The binder covers a patch of strands and loops on a META domain protein from Trueperella. The patch mixes exposed backbone, a protruding aromatic ring and a few charged side chains. The binder is a nanobody of 125 residues, numbered sequentially along its chain rather than by an antibody scheme.

Target sequence: MRRGRRLGFIIGAALLMAGCSTQGGASAVGTWTDAENEAVYLELADDGTLSGSDGCNDMGGHWSAAADKIQFTEVFATLKYCEGVDTWLADVSSATVDGDEMSVYNDAGEAIGTLHR

Starting nanobody: QVQLVESGGGLVQAGGSLRLACIASGRTDSIFIVAWFRQAPGKEREFVAAISWTDGFPYYGESVKGRFTISRDNAKNTVYLQMNRLKPEDTAVYFCAAVDRGKSVNSSPGSFDFWGQGTQVTVSS

In silico complex, binder last:
Amino acid sequence: MRRGRRLGFIIGAALLMAGCSTQGGASAVGTWTDAENEAVYLELADDGTLSGSDGCNDMGGHWSAAADKIQFTEVFATLKYCEGVDTWLADVSSATVDGDEMSVYNDAGEAIGTLHR
Amino acid sequence: QVQLVESGGGLVQAGGSLRLACIASGRTDSIFIVAWFRQAPGKEREFVAAISWTDGFPYYGESVKGRFTISRDNAKNTVYLQMNRLKPEDTAVYFCAAVDRGKSVNSSPGSFDFWGQGTQVTVSS
Repeated sequence: MRRGRRLGFIIGAALLMAGCSTQGGASAVGTWTDAENEAVYLELADDGTLSGSDGCNDMGGHWSAAADKIQFTEVFATLKYCEGVDTWLADVSSATVDGDEMSVYNDAGEAIGTLHR
Repeated sequence: QVQLVESGGGLVQAGGSLRLACIASGRTDSIFIVAWFRQAPGKEREFVAAISWTDGFPYYGESVKGRFTISRDNAKNTVYLQMNRLKPEDTAVYFCAAVDRGKSVNSSPGSFDFWGQGTQVTVSS
């Protein structure tokens, strides 16, 4: 089954896979925001699209998920200059989700920040 | 793999409007972003606007926000740039460009793999 559905991966597993029938709380759909700067966010849609901002630039693209890991398969971001703004989210490549916290990583696998819901 | 052909350029008076079209052909199902860039004589290419081929979300350069609108018609494999309230400073060759899915990119010209031949827009004062 794939993941290209809009949506989801609804996990309705049999009893023997009780851990795999996790609640929709494992879903990454929704808005994830930086606690230090609310202008920094990602909105992950259930059709695999995303939008967001790194605090300066508009961002959009696509994401997919397997278990607790998210891949940002393609992202477009504008390139403008905003003095004093740390645009760390523009480097996003992947993330992990643990409850209401998303840990964000660049394409080298380095942690670059966190977002919350 | 993707070919892009622009049309709709021409001469127009300041304050006027013009609509450019970029028709894509070839492997259009692989496209992630289509964008317009422009280049005035003696200047580097400047980002004008972009649209996600897959979800239709638009992006604009600062110099054109509020005056230009980018849109797409998936049935015709065409991206449009509606240019309103044109100024002499908008005079340039306008290029359509595209990039394939599967990589992250930004609004620099170097992010784009496929380019059209360009169409001249001239805004007289």

On the target, the covered surface includes the strand residues D58 to G60 and V75 to A77, with neighbouring loops supplying H62, E74, L79 and K80. The nanobody reaches it with all three CDR loops and part of its framework. All structures and outcomes here come from computation, with interfaces scored in models and nothing measured in the laboratory. Each trial makes one swap in the reference, the best design so far, which at first is the starting nanobody.

## Trial 1: F112->T

The swap F112->T, in CDR3, scores far below the reference. The binder's F112 only grazes the target's F76, yet with threonine there the model cannot place the nanobody with confidence. So slight a contact does not explain the loss. One possibility is that the large ring supports the fold of CDR3, a job that a small polar side chain could not do.

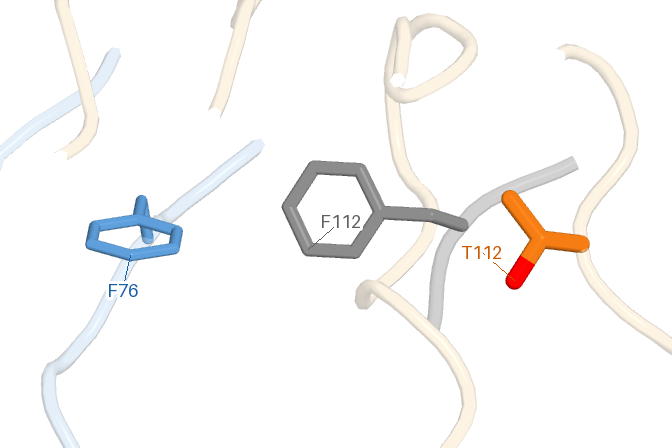
F112->T near the target's F76, with the variant laid onto the earlier pose; the old side chain is gray, the new one orange and target residues blue. Throughout, dashed lines are the polar contacts of just the one model drawn; the text follows the consensus of the predictions, so the two can differ.

## Trial 2: S104->W

With S104->W in CDR3, the modelled interaction gets much weaker. The binder's serine rests against the target's V75 and hydrogen bonds to its backbone. Tryptophan keeps the packing and extends it to the target's V92, but the hydrogen bond disappears. Extra nonpolar contact seems a poor trade here, perhaps because a bulky ring covers backbone groups that need a polar partner.

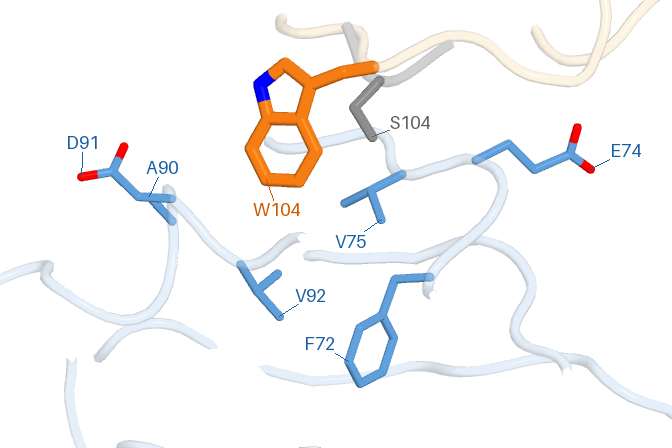
S104->W with the target's F72, E74, V75, A90, D91 and V92.

## Trial 3: F32->N

In CDR1, F32->N underperforms in silico by a wide margin. The binder's phenylalanine lies across the target's G61, H62, E74, V75 and F76, bridging two stretches of chain. The asparagine variant has no reliable binding pose. Glycine leaves the target's backbone open for a flat ring to lie on, and a short amide probably cannot cover that area or offer F76 a nonpolar neighbour.

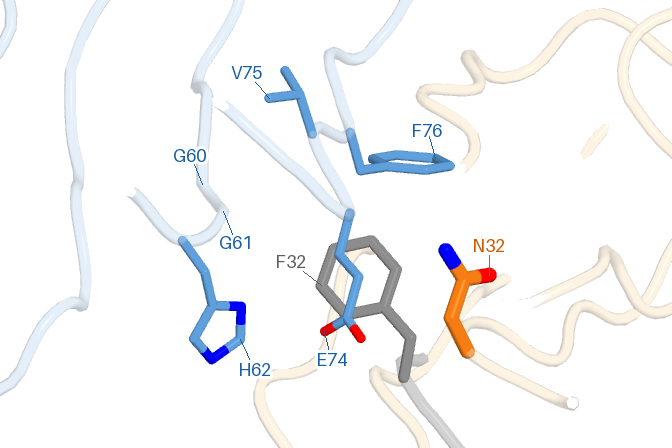
F32->N with the target's G60, G61, H62, E74, V75 and F76.

## Trial 4: D100->G

The CDR3 swap D100->G scores above the reference. Neither the aspartate nor the glycine makes a lasting contact with the target, so the contacts offer no explanation. Glycine may let the loop bend more easily into its bound shape, or it may help to remove a negative charge next to the binder's R101. G100 is carried forward into the new reference.

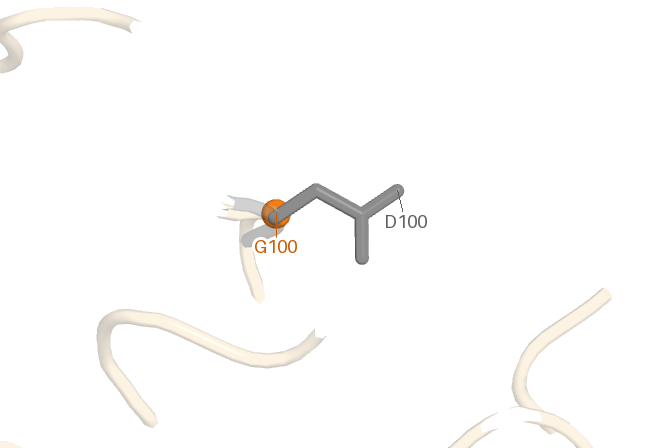
D100->G, with no target residue close enough to be drawn.

## Trial 5: G102->T

Further along CDR3, G102->T is computed to be strongly unfavorable. The binder's G102 uses its backbone to hydrogen bond with the target's E74, and threonine still bonds to the backbone of that residue. The binder's K103 even gains backbone bonds to the target's E74 and V75, while its V105 meets the target's F76.

The cost shows up in the other loops: the binder's F32 loses the target's V75 and F76, and its Y59 loses the target's T78. A branched side chain likely restricts a turn that glycine makes easily, shifting how the nanobody sits. Added hydrogen bonds need not repay lost aromatic packing.

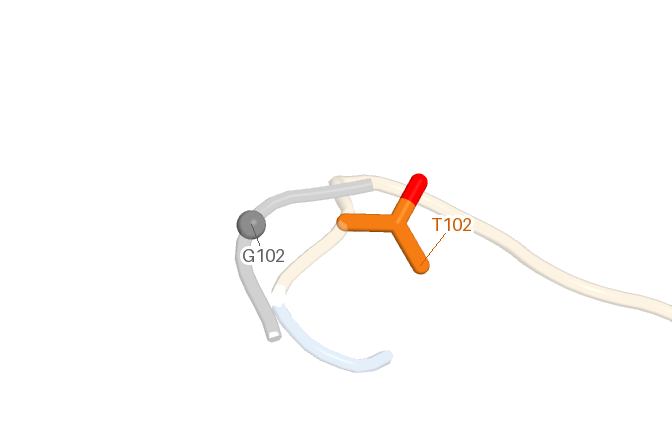
G102->T, with the old binder laid onto the new pose and no target residue near enough to be drawn.

## Trial 6: V105->A

Making V105->A in CDR3 leaves the score about level with the reference. Both residues pair their backbone with that of the target's V75 and A77, much as neighbouring strands do in a sheet. The alanine and the binder's F112 now pack against the target's F76, while the binder's S107 loses that contact. In this setting the backbone appears to do most of the work. The reference keeps its valine.

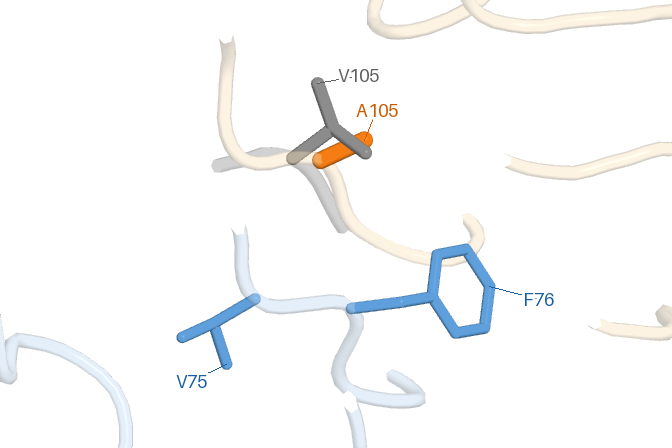
V105->A beside the target's V75 and F76.

## Trial 7: K103->R

K103->R, also in CDR3, makes no appreciable difference in silico. Lysine and arginine alike only brush the target's T73, E74 and V75. Both are long and positively charged, and neither forms a salt bridge with the nearby glutamate, so the target probably has little means of telling them apart. K103 stays.

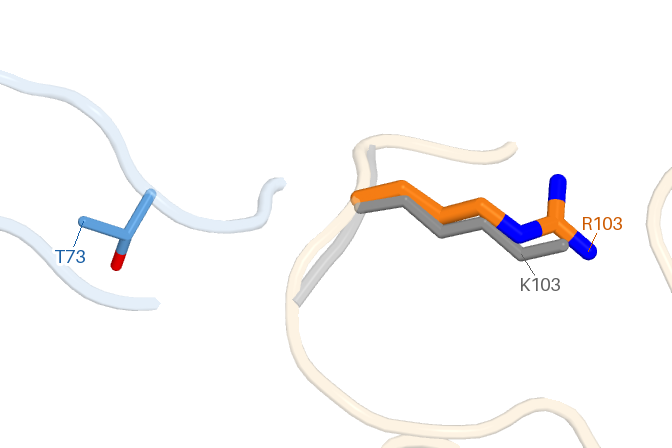
K103->R beside the target's T73.

## Trial 8: Y59->L

The CDR2 swap Y59->L is inferior by the score. The binder's tyrosine packs against the target's D58, F76 and T78, and hydrogen bonds to the backbone of its G60. Leucine retains that packing and adds the target's M59, but has no hydroxyl for the bond.

Nearby, the binder's D55 picks up the target's T49 and H62, and its F57 reaches the target's S51, while its S107 comes off the target's F76. These changes leave a net loss, suggesting that the site suits a ring with a polar tip better than a purely aliphatic group.

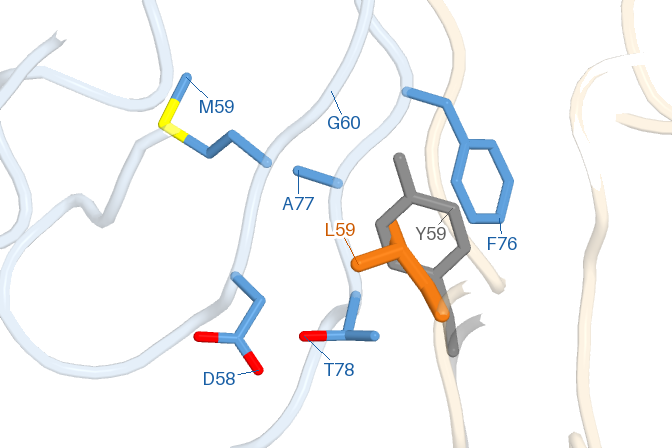
Y59->L with the target's D58, M59, G60, F76, A77 and T78.

## Trial 9: Y59->R

At the same position, Y59->R makes the modelled interaction far weaker. Arginine might seem a natural partner for the target's D58, but the model finds no dependable pose for this variant. Leucine at least preserves the nonpolar packing around the target's F76, whereas arginine brings a flexible, charged group to it. Together, the two results suggest that nonpolar packing is the basic need here, and that tyrosine's shape and hydroxyl add to it.

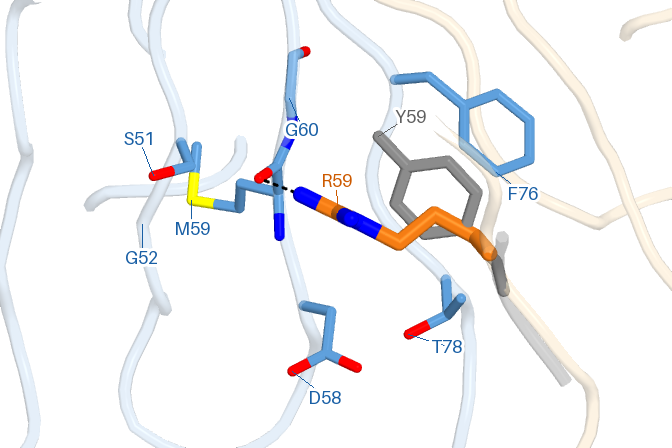
Y59->R with the target's S51, G52, D58, M59, G60, F76 and T78.

## Trial 10: I33->Y

Back in CDR1, I33->Y scores well below the reference, a large drop. The binder's isoleucine packs against the target's F76. Tyrosine does too, and adds a hydrogen bond to the backbone of the target's E74. However, the binder's F32 loses the target's V75 and F76 and touches its H62, and the binder's Y59 loses the target's D58. A new contact between the binder's V105 and F76 does not compensate. The larger ring probably crowds its neighbours out of place.

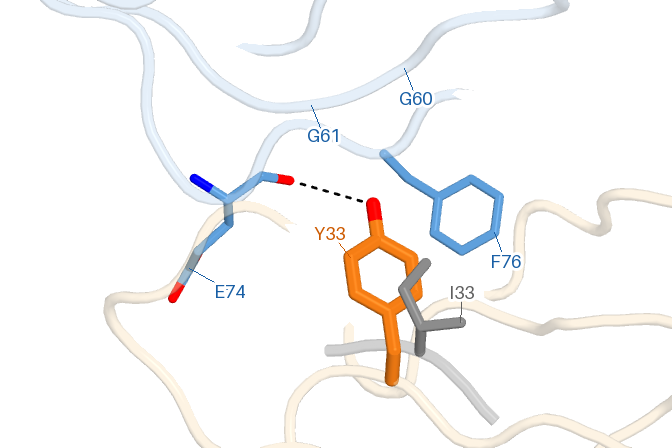
I33->Y with the target's G60, G61, E74 and F76.

## Trial 11: R101->I

R101->I, in CDR3, underperforms the reference in silico. The binder's arginine forms a salt bridge with the target's E74, which isoleucine hardly reaches. The binder's F32 gains a contact with the target's H62, but the missing charge pair is the likeliest cause of the decline. The loss is milder than for the swaps at binder positions 32 and 33, suggesting that the bridge helps but is not the main anchor.

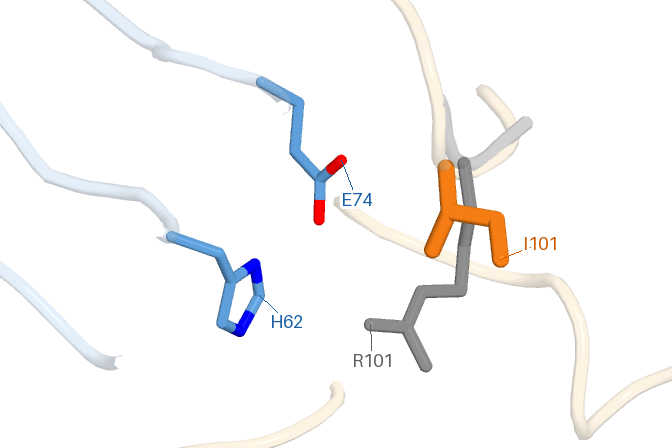
R101->I with the target's H62 and E74.

## Trial 12: S104->N

With S104->N in CDR3, the modelled interaction gets stronger. Where the binder's serine hydrogen bonds only to the backbone of the target's V75, asparagine bonds to the backbones of F72, E74, V75 and V92, and packs against T73 and V75. The binder's K103 also gains a backbone bond to the target's T73, and its V105 settles against the target's F76.

An amide reaches further than a hydroxyl and can donate and accept through separate atoms. Set beside the tryptophan result, this points to a niche lined with backbone groups that favors a compact polar side chain. N104 joins G100 in the new reference.

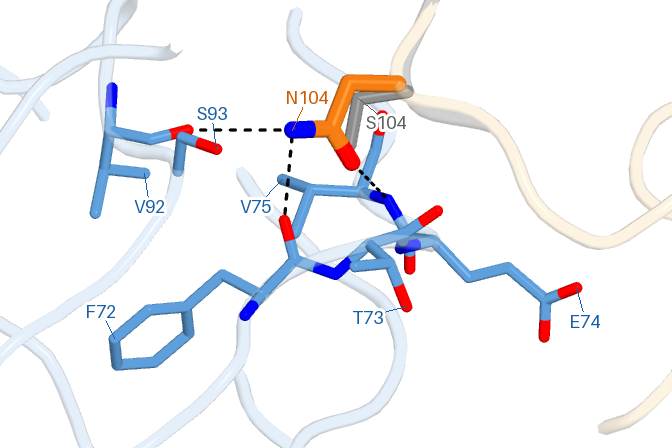
S104->N with the target's F72, T73, E74, V75, V92 and S93.

## Trial 13: V105->A

Repeated with N104 in place, V105->A is computed to be unfavorable. Alanine keeps the backbone pairing with the target's V75 and A77 and still touches its F76, as the binder's F112 now does too. But the binder's N104 loses its bond to the target's F72 and its packing on T73, and the binder's K103 loses its bond to T73.

These contacts all arrived with N104, which may be why the same swap is neutral in trial 6. Valine favors an extended backbone and plausibly holds its neighbours in position. A swap's effect can depend on the sequence around it.

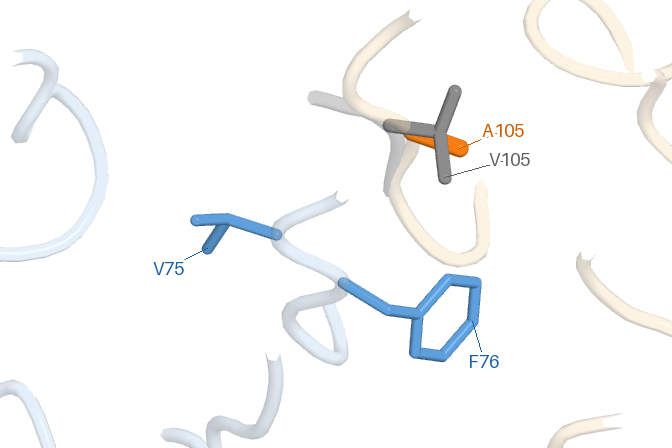
V105->A in the N104 design, beside the target's V75 and F76.

## Trial 14: D55->V

The CDR2 swap D55->V neither outperforms nor underperforms the reference to any clear degree. Aspartate and valine each make only glancing contact with the target's T49 and H62. Exchanging a charge for a nonpolar group matters little, as expected at the rim of an interface. D55 is retained.

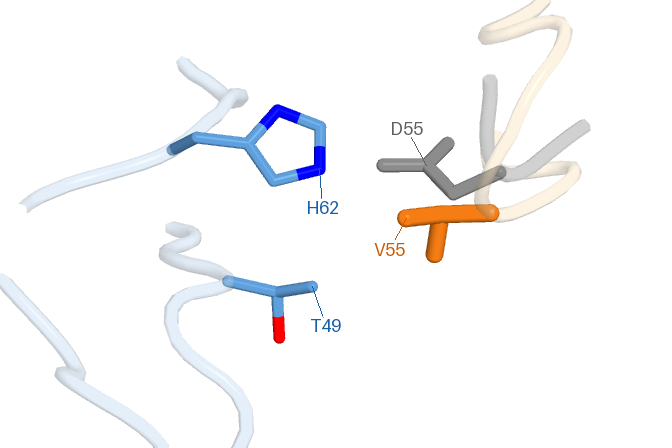
D55->V near the target's T49 and H62.

## Trial 15: V105->M

V105->M is greatly inferior by the score. The binder's valine pairs its backbone with the target's V75 and A77 and rests against its F76, whereas the methionine variant cannot be docked with any certainty. Methionine is also nonpolar, so length and shape are the likely problems. Given that the smaller alanine keeps the backbone pairing, there seems to be little room here for a long side chain.

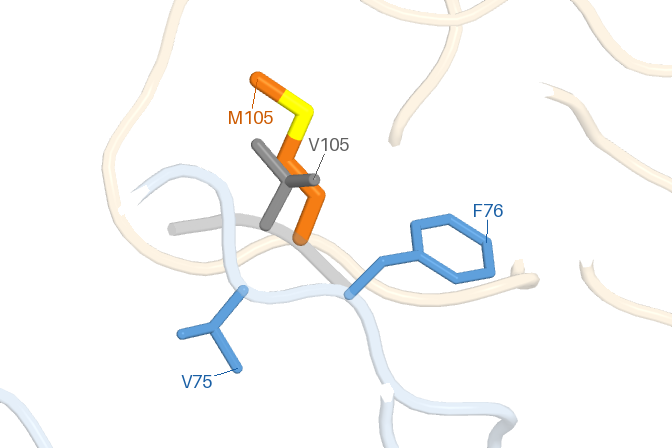
V105->M beside the target's V75 and F76.

## Trial 16: I33->G

In CDR1, I33->G scores far below the reference. Glycine has no side chain to replace the isoleucine's packing on the target's F76, and makes no persistent contact. The binder's F32 also loses the target's V75 and F76, and its R101 no longer packs against the target's E74. Both tyrosine and glycine at position 33 pull F32 off the same target residues, which suggests that a medium-sized side chain is needed to position it.

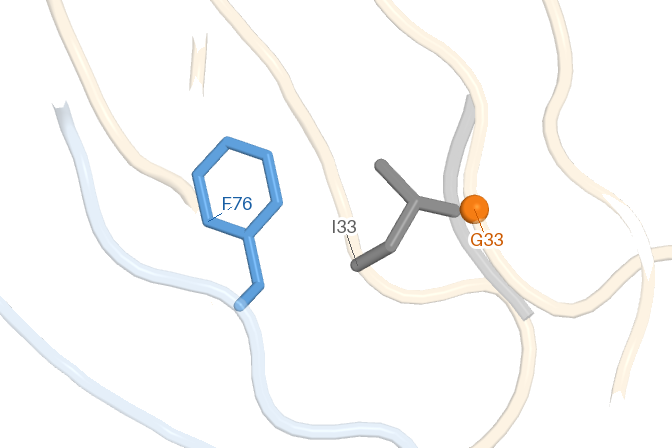
I33->G beside the target's F76.

## What the target asks of a binder

The best design is the reference from trial 12, carrying D100->G/S104->N. It scores above the starting nanobody, and its interface is predicted with confidence.

Final nanobody: QVQLVESGGGLVQAGGSLRLACIASGRTDSIFIVAWFRQAPGKEREFVAAISWTDGFPYYGESVKGRFTISRDNAKNTVYLQMNRLKPEDTAVYFCAAVGRGKNVNSSPGSFDFWGQGTQVTVSS

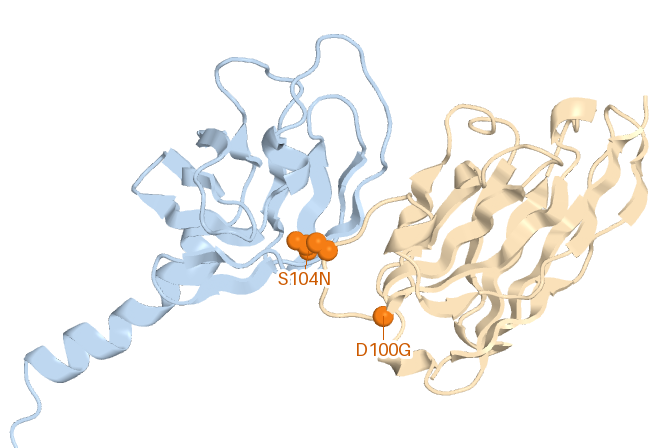
The final complex, with the target pale blue, the binder pale orange and the side chains that differ from the start shown as orange spheres.

The predictions favor a closely fitted nonpolar surround for the target's F76, supplied by the binder's F32, I33, F47, A50, Y59 and V105. Among the residues tried, that means aromatic rings at 32 and 59, a medium branched side chain at 33 and valine at 105. They also favor keeping F112, though it has little direct contact.

The other main feature is the target's exposed backbone from F72 to L79, which CDR3 follows with hydrogen bonds. Here the models prefer glycine at binder positions 100 and 102, asparagine at 104, and backbone pairing through 105 and 107. A positive charge at binder position 101 suits the target's E74. The binder's E62 also pairs with the target's K80, though no trial tests it, and binder positions 55 and 103 tolerate the swaps tried.

The predictions argue against putting small polar or charged residues in place of the binder's rings, adding bulk at 33, 102, 104 or 105, and hollowing out 33. Above all, they disfavor new contacts that come at the expense of the packing around the target's F76.